# A nanobody against a phasin domain-containing protein

The target, a phasin domain-containing protein from Alphaproteobacteria: MADPIYQVPNEVRDFAEKSVEQARKAFEGFAGAAHKALHSSSDLPLVPSEAKDMGAKAFSYAEANVNAAFDLAQKLVHAKDPQEVFQLQSEFVKTQLNSIQEQTKELGAAFQRVTTKKT

The starting nanobody, numbered sequentially along its chain: QVQLVESGGGLVQAGGSLRLSCAASRRIFNAQYLAWFRQAPGKEREFVAKITSVGDTTTYGDSVKGRFTISRDNAEYLVYLQMDSLKPEDTAVYYCAATYFFPEGNGADAFDYWGQGTQVTVSS

Predicted starting complex, target first:
């Protein structure tokens, strides 16, 4: 997979770019519908505000993570050589591991707020 | 297509107020963080403020804390920077920025998406 990216004809590169954009557009449609559905259920009076906050954070993190992956895919389509591919992948892994670690901490804190009674 | 567009810059007297707006596409507006940076001539880009995608956490640079407020309008996909008690040293080009990652610190290199900037000039 990596080898064809940096030595491919422009026509193959254009097709790959369009494929990534179509997949991202499909995801955006799904995410928009899911966000709208979550907003409608969050209006229900029986749902605690802490549970709404945790749900919003989880959805936001998932959407951000998927879009970060699409950004990497788009960058890889335009990579010039194997060294750029390696650099892009290495930086993504470092950054995404840090983000997942921070997201896990934030979701853990949100979950604790859901499960602990406030005075 | 343009993904982040700043507006609302201009000339204002010291002590005055100004509100900047940043229009974003839905995809970018729902990034992990949206932020404001500024750059005075001959200086590096300086962090001003950032806000999470859900709007529950805001962070400010030391030089603007207590005077500037970042906020978001989820219906219109807008991020605002309300600037009060403006000083001549606030004169800069102000940039809207976004990232899909949790940034390590407040450096400009943690942000992947940038607007073109809007000029703010504070006269004494």
């Amino acid at each position: 997979m990596a080898d064809p990216i940096y030595q491919v004809p422009n026509e193959v590169r254009d097709f790959a770019e369009k494929s990534v954009e179509q997949a991202r557009k499909a995801f955006e449609g799904f995410a928009g519908a899911a966000h709208k559905a979550l907003h409608s259920s969050s209006d229900l009076p029986l749902v605690p505000s802490e549970a709404k906050d945790m749900g919003a954070k989880a959805f936001s993190y998932a959407e951000a993570n998927v879009n970060a992956a699409f950004d990497l895919a788009q960058k890889l389509v335009h990579a010039k050589d194997p060294q750029e591919v390696f650099q892009l992948q290495s930086e993504f892994v470092k950054t995404q591991l840090n983000s997942i670690q921070e997201q896990t901490k934030e979701l853990g804190a949100a979950f604790q707020r859901v499960t602990t009674k406030k005075t | 297509q343009v993904q982040l567009v700043e507006s609302g810059g201009g000339l204002v007297q010291a002590g005055g107020s100004l509100r900047l707006s940043c229009a974003a596409s839905r995809r970018i507006f729902n990034a992990q963080y949206l932020a404001w940076f500024r750059q005075a001539p001959g200086k590096e880009r300086e962090f001003v403020a950032k806000i999470t995608s859900v709007g529950d956490t805001t962070t400010y640079g030391d030089s603007v804390k207590g005077r500037f407020t970042i906020s978001r309008d989820n219906a219109e996909y807008l991020v605002y920077l309300q600037m009060d008690s403006l000083k001549p040293e606030d004169t800069a080009v102000y940039y809207c920025a976004a990232t899909y990652f949790f940034p390590e610190g407040n450096g400009a290199d943690a942000f992947d998406y940038w607007g073109q900037g809007t000029q703010v000039t504070v006269s004494s």

Every structure and binding outcome here comes from prediction, not measurement.

## The aromatic residues of CDR3

Is Y100S predicted to strengthen or weaken binding? Neither; it stays about the same. The binder's Tyr100 lies against the target's Ala64, Asn67, Ala68 and Asp71. Serine reaches only Ala68 and Asp71, but hydrogen-bonds to the aspartate, and the binder shifts position. The new bond and rearranged contacts may offset the lost ring. The starting design remains the incumbent, the best so far, on which each step builds.

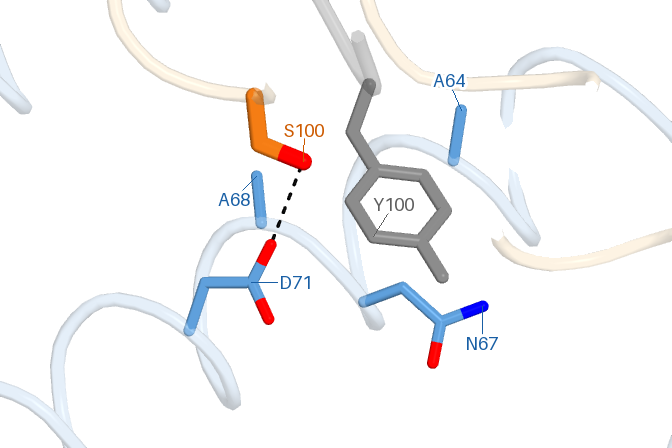
Y100S beside target Ala64, Asn67, Ala68 and Asp71, with the old side chain gray, the new one orange and target residues blue. Throughout, dashed lines are the polar contacts of just the one model drawn; some don't hold up in repeat predictions, and the text doesn't count them.

True or false: F102Y makes the nanobody a weaker predicted binder? False; binding hardly moves. The binder's Phe102 nestles among target Tyr61, Ser99, Glu102, Gln103 and Glu106, its backbone hydrogen-bonding to Asn98 and Ser99. With tyrosine, the pose changes and the residue meets Lys94, Thr95 and Asn98, its backbone now bonding to Thr95. The tie thus compares different arrangements and does not show that the original site accepts a hydroxyl. Phenylalanine stays.

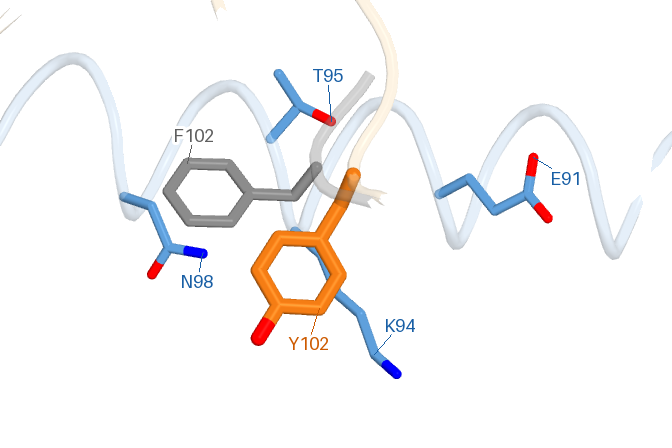
F102Y near target Glu91, Lys94, Thr95 and Asn98, with the old binder laid onto the new pose.

## Charged positions in CDR2 and CDR1

Does predicted binding rise after D56E? No, it falls. Asp56, in the binder's CDR2, forms a salt bridge with target Lys57. Glutamate keeps the charge and adds a methylene, yet the variant cannot be placed reliably on the target. Charge alone seems insufficient here, so reach may matter. Aspartate is retained.

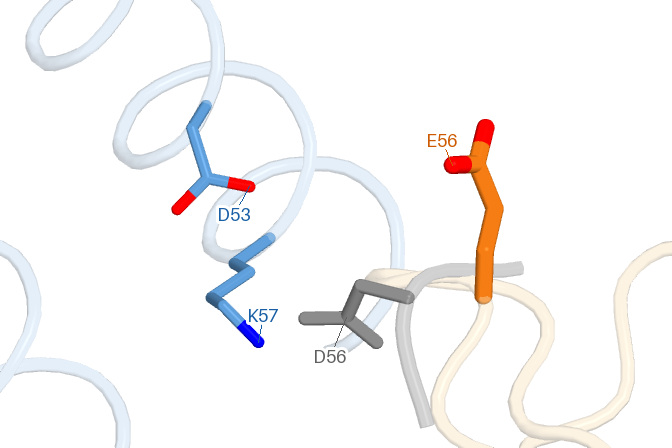
D56E near target Asp53 and Lys57, with the variant laid onto the earlier design's pose.

Would R27S be expected to bind better or worse than the incumbent? Worse. The binder's Arg27, in CDR1, rests against target Arg24 and Asn67, bringing two positive charges close together. Serine removes that possible repulsion, but leaves the binding mode uncertain. The long side chain probably contributes more than the nearby like charge costs, and arginine stays.

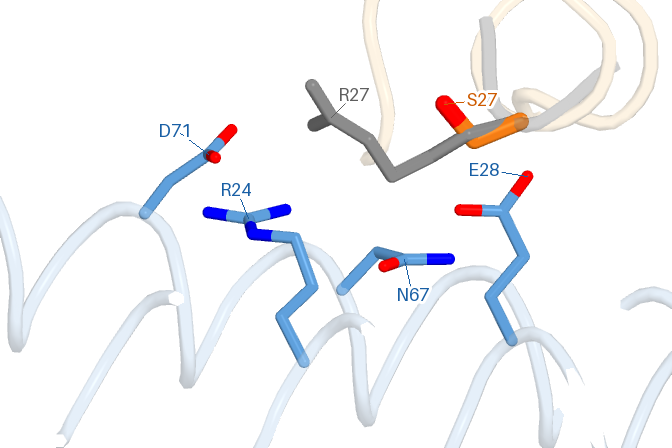
R27S near target Arg24, Glu28, Asn67 and Asp71, with the variant laid onto the earlier design's pose.

## CDR3 and the target helices

How does Y113N alter the predicted interaction? It greatly diminishes it. The binder's Tyr113, at the end of CDR3, hydrogen-bonds to target Asp71. Asparagine can also donate hydrogen bonds, but is much shorter, and no dependable complex emerges. Tyrosine's reach, or its ring's support for the loop, may be what is missing. The substitution is dropped.

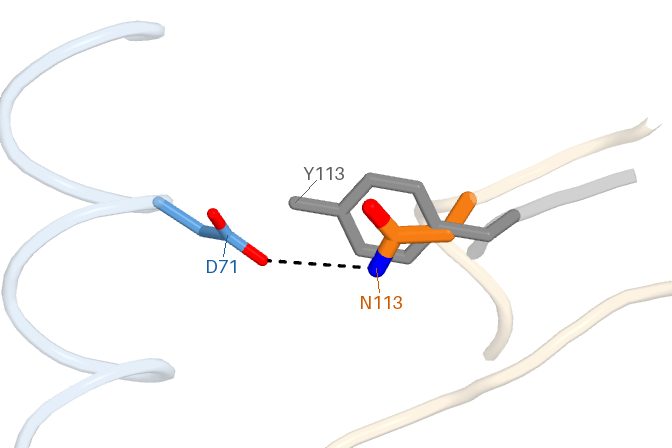
Y113N beside target Asp71.

Is Y100R predicted to be the better binder? No, it is predicted to be far worse. Arginine might seem a natural partner for target Asp71, which the binder's Tyr100 touches, but the variant finds no convincing placement. Since serine is tolerated, losing the ring is unlikely to be the whole cause. A long, charged side chain may sit poorly against target Ala64 and Ala68. Tyrosine stays.

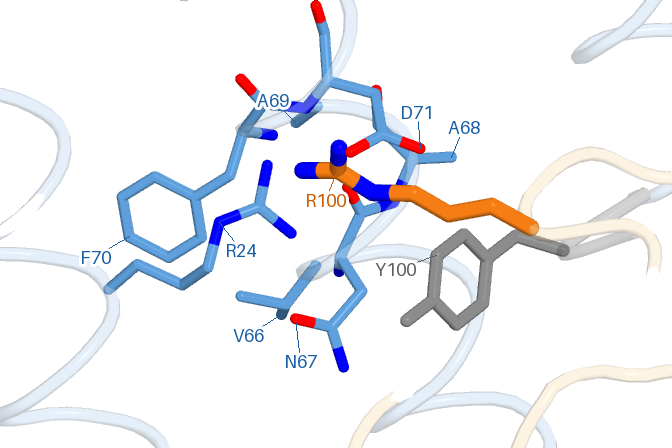
Y100R near target Arg24, Asn67, Ala68 and Asp71, with the variant laid onto the earlier design's pose.

Is F102P predicted to strengthen or weaken binding? Neither; the two designs are comparable. Proline gives up the binder's aromatic contacts around target Tyr61 and Gln103 and only grazes Thr95. The nanobody repositions, with its Arg26 meeting target His35 and its Gln32 meeting Thr95 and Ser99. These contacts may compensate, though they do not clearly explain why so large a change costs so little. The incumbent is unchanged.

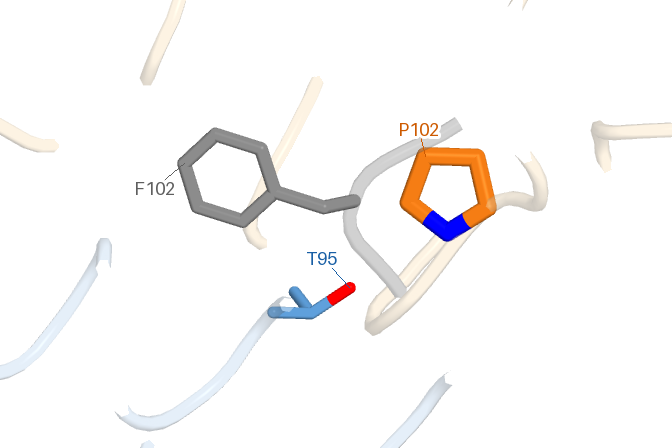
F102P beside target Thr95, with the old binder laid onto the new pose.

## Around the target's Glu63 and Lys57

True or false: N30R weakens predicted binding? False, it strengthens it. Asn30, in the binder's CDR1, only brushes target Glu63. Arginine extends along that glutamate and forms a salt bridge with it, as the binder's Arg26 already does. Meanwhile, binder Arg27 leaves target Asn67 and pairs with Glu21. The gain plausibly comes from a longer, positive side chain reaching an acidic partner. The N30R design becomes the incumbent.

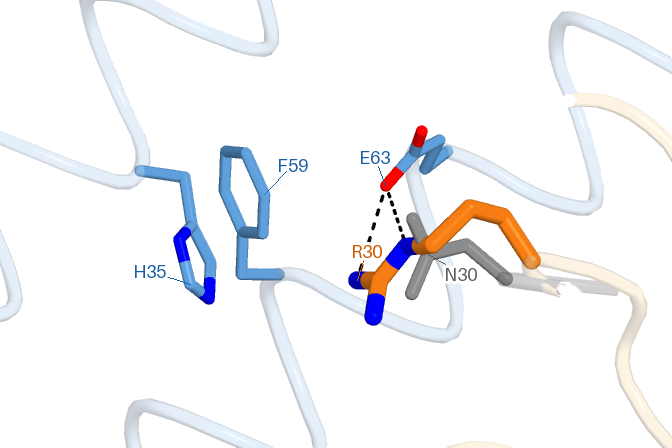
N30R among target His35, Phe59 and Glu63.

Does predicted binding rise when D56S is added? No, it falls. The binder's Asp56 loses its salt bridge to target Lys57, and serine makes no lasting contact in its place. Binder Arg27 also moves from target Glu21 toward Glu28 and Asn67. Together with the glutamate result, this suggests that position 56 favors a side chain both short and acidic. Aspartate stays.

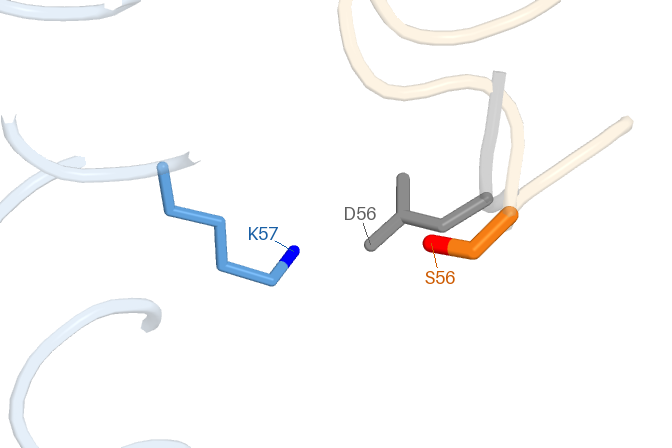
D56S beside target Lys57.

## The target face from Tyr61 to Gln103

Would F101Y be expected to bind better or worse than the incumbent? Worse. The binder's Phe101, in CDR3, sits among target Ala68, Phe92, Thr95 and Gln96. Tyrosine keeps the other neighbors but loses Phe92. Its hydroxyl may be awkward to accommodate beside that nonpolar ring, so phenylalanine is kept.

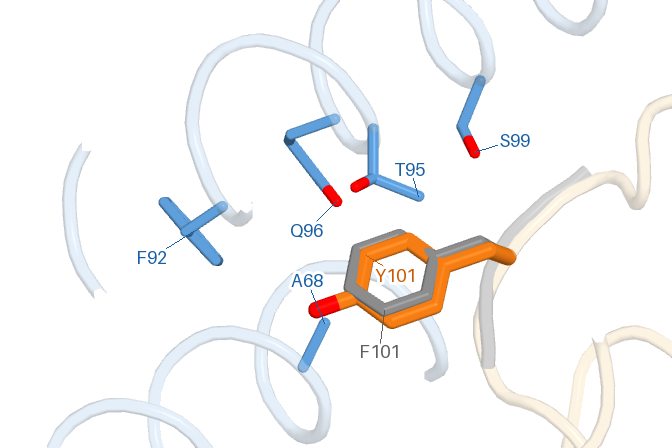
F101Y among target Ala68, Phe92, Thr95, Gln96 and Ser99.

How does F102L alter the predicted interaction? It sharply diminishes it. Leucine loses the contacts of the binder's Phe102 and makes only a backbone hydrogen bond to target Thr95. The pose moves, taking binder Arg30 out of its snug contact with target Glu63 and binder Gln32 away from Tyr61. Tyrosine and proline also move the pose without this penalty, so the contacts give no simple rule. Those steps precede N30R, however, and this incumbent may have more to lose. The substitution is discarded.

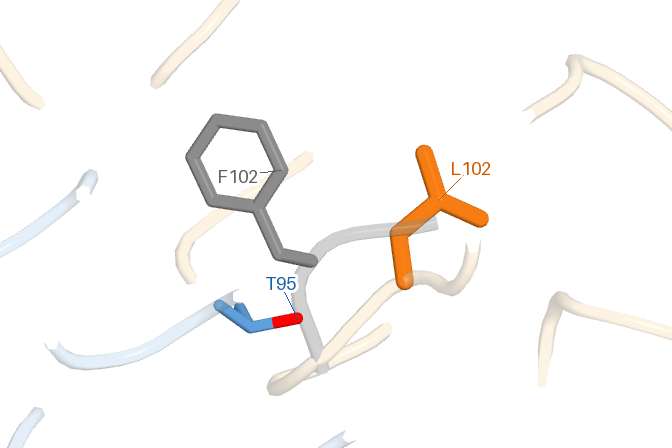
F102L beside target Thr95, with the old binder laid onto the new pose.

Is Q32L predicted to be the better binder? Yes, it is. Gln32, in the binder's CDR1, touches target Tyr61 and hydrogen-bonds to Gln103. Leucine surrenders that bond but contacts both Tyr61 and Ala64. Binder Phe101 also reaches target Ser99, while binder Arg27 trades Glu21 for Glu28 and Asn67. Covering an aromatic ring and a methyl group with a nonpolar side chain appears to be worth more than the hydrogen bond. Q32L joins N30R in the incumbent.

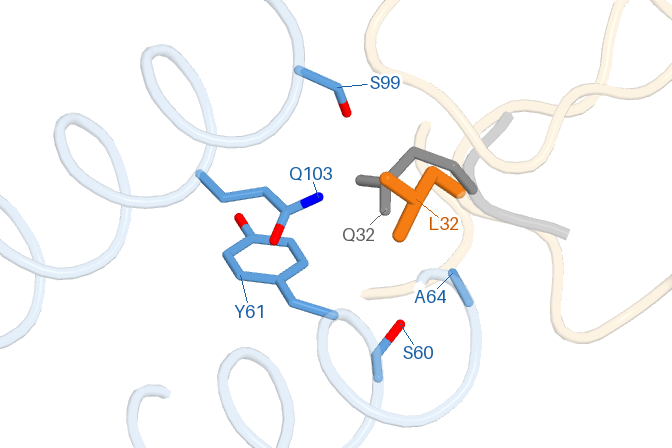
Q32L among target Ser60, Tyr61, Ala64, Ser99 and Gln103.

Is F101L predicted to strengthen or weaken binding? It is predicted to weaken it. The binder's Phe101 now spans target Ala68, Phe92, Thr95, Gln96 and Ser99, whereas leucine touches only Ser99. The salt bridge from binder Arg26 to target Glu63 also disappears. With tyrosine faring worse too, the site seems to favor a broad, wholly nonpolar ring. Phenylalanine stays.

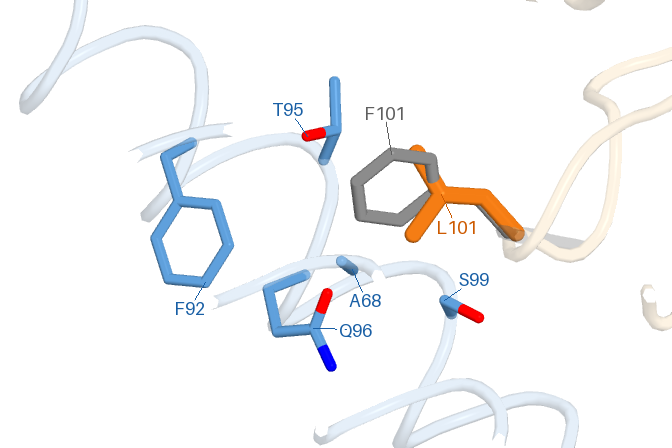
F101L among target Ala68, Phe92, Thr95, Gln96 and Ser99.

True or false: L32A makes the nanobody a weaker predicted binder? True, and by a wide margin. Alanine loses target Tyr61 and scarcely reaches Ala64. Elsewhere, binder Val54, Phe101 and Phe102 lose touch with target Ala56, Ser99 and Glu106, respectively. Binder Asp56 regains its bridge to target Lys57, absent in the incumbent, but approaches the like-charged Glu106, while binder Asp112 nears target Asp71. Position 32 apparently needs bulk as well as nonpolar character, so leucine is retained.

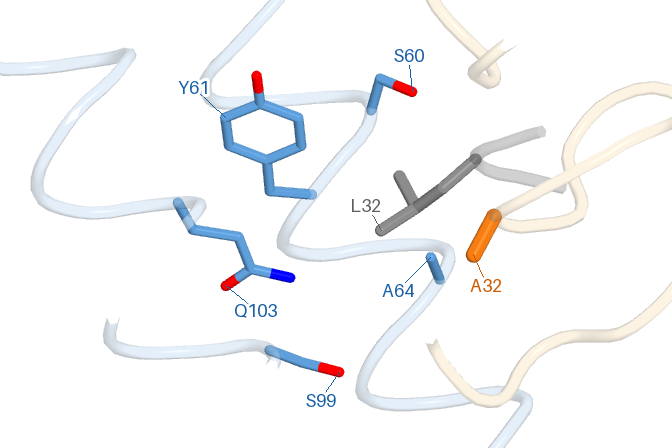
L32A among target Ser60, Tyr61, Ala64, Ser99 and Gln103.

## Charges in CDR1 and CDR3

Does predicted binding rise after R27D? No, it falls steeply. The binder's Arg27 now lies against target Arg24, Glu28 and Asn67, forming a salt bridge with Glu28. Aspartate could in principle pair with Arg24, but the variant has no trustworthy pose. Like serine, it lacks arginine's length and positive charge, and it may also repel Glu28. Arginine stays.

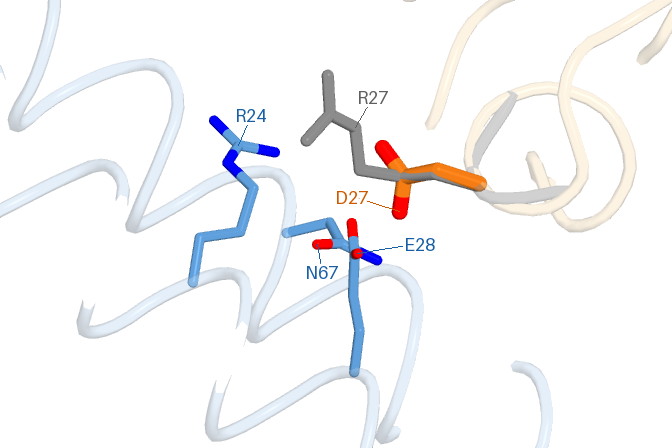
R27D near target Arg24, Glu28 and Asn67, with the variant laid onto the earlier design's pose.

Would D109E be expected to bind better or worse than the incumbent? Neither; about the same. Position 109 is in the binder's CDR3, but neither acid makes persistent contact with the target, which probably explains why the extra length matters little. The substitution is not carried forward.

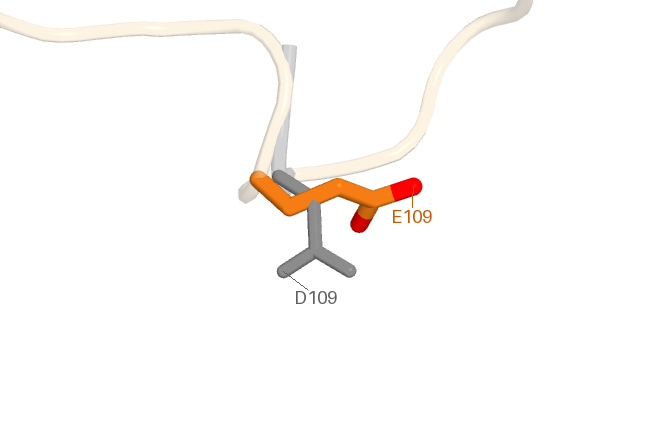
D109E, with no target residue close enough to be drawn.

## What this target wants from a binder

The best design carries N30R and Q32L. It is predicted to bind far better than the start, though its modelled interface is only moderately certain.

Its sequence: QVQLVESGGGLVQAGGSLRLSCAASRRIFRALYLAWFRQAPGKEREFVAKITSVGDTTTYGDSVKGRFTISRDNAEYLVYLQMDSLKPEDTAVYYCAATYFFPEGNGADAFDYWGQGTQVTVSS

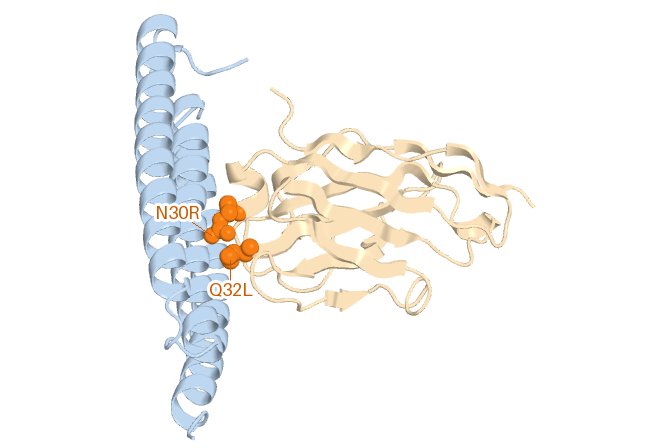
The final complex, with the target pale blue, the binder pale orange and the side chains that differ from the start as orange spheres.

In CDR1, the predictions favor long, positive side chains facing the target's acids: Arg26 and Arg30 at Glu63, and Arg27 at Glu28. They also favor a sizeable nonpolar residue, Leu32, over target Tyr61 and Ala64. In CDR2, Ser53 and Val54 meet the target from Ala56 to Ser60. Aspartate is preferred at binder position 56, although its bridge to Lys57 is absent from the final model.

In CDR3, the predictions favor Phe101 beside target Phe92 and Tyr113 reaching Asp71, while Glu104 hydrogen-bonds to target Asn98. The binder's Tyr100 and Phe102 cover much of the site. Some replacements there are tolerated, but each shifts the pose and none improves predicted binding.

The predictions argue against shrinking binder positions 27, 32 or 113, and against an acid at 27, glutamate or serine at 56, arginine at 100, tyrosine or leucine at 101, and leucine at 102.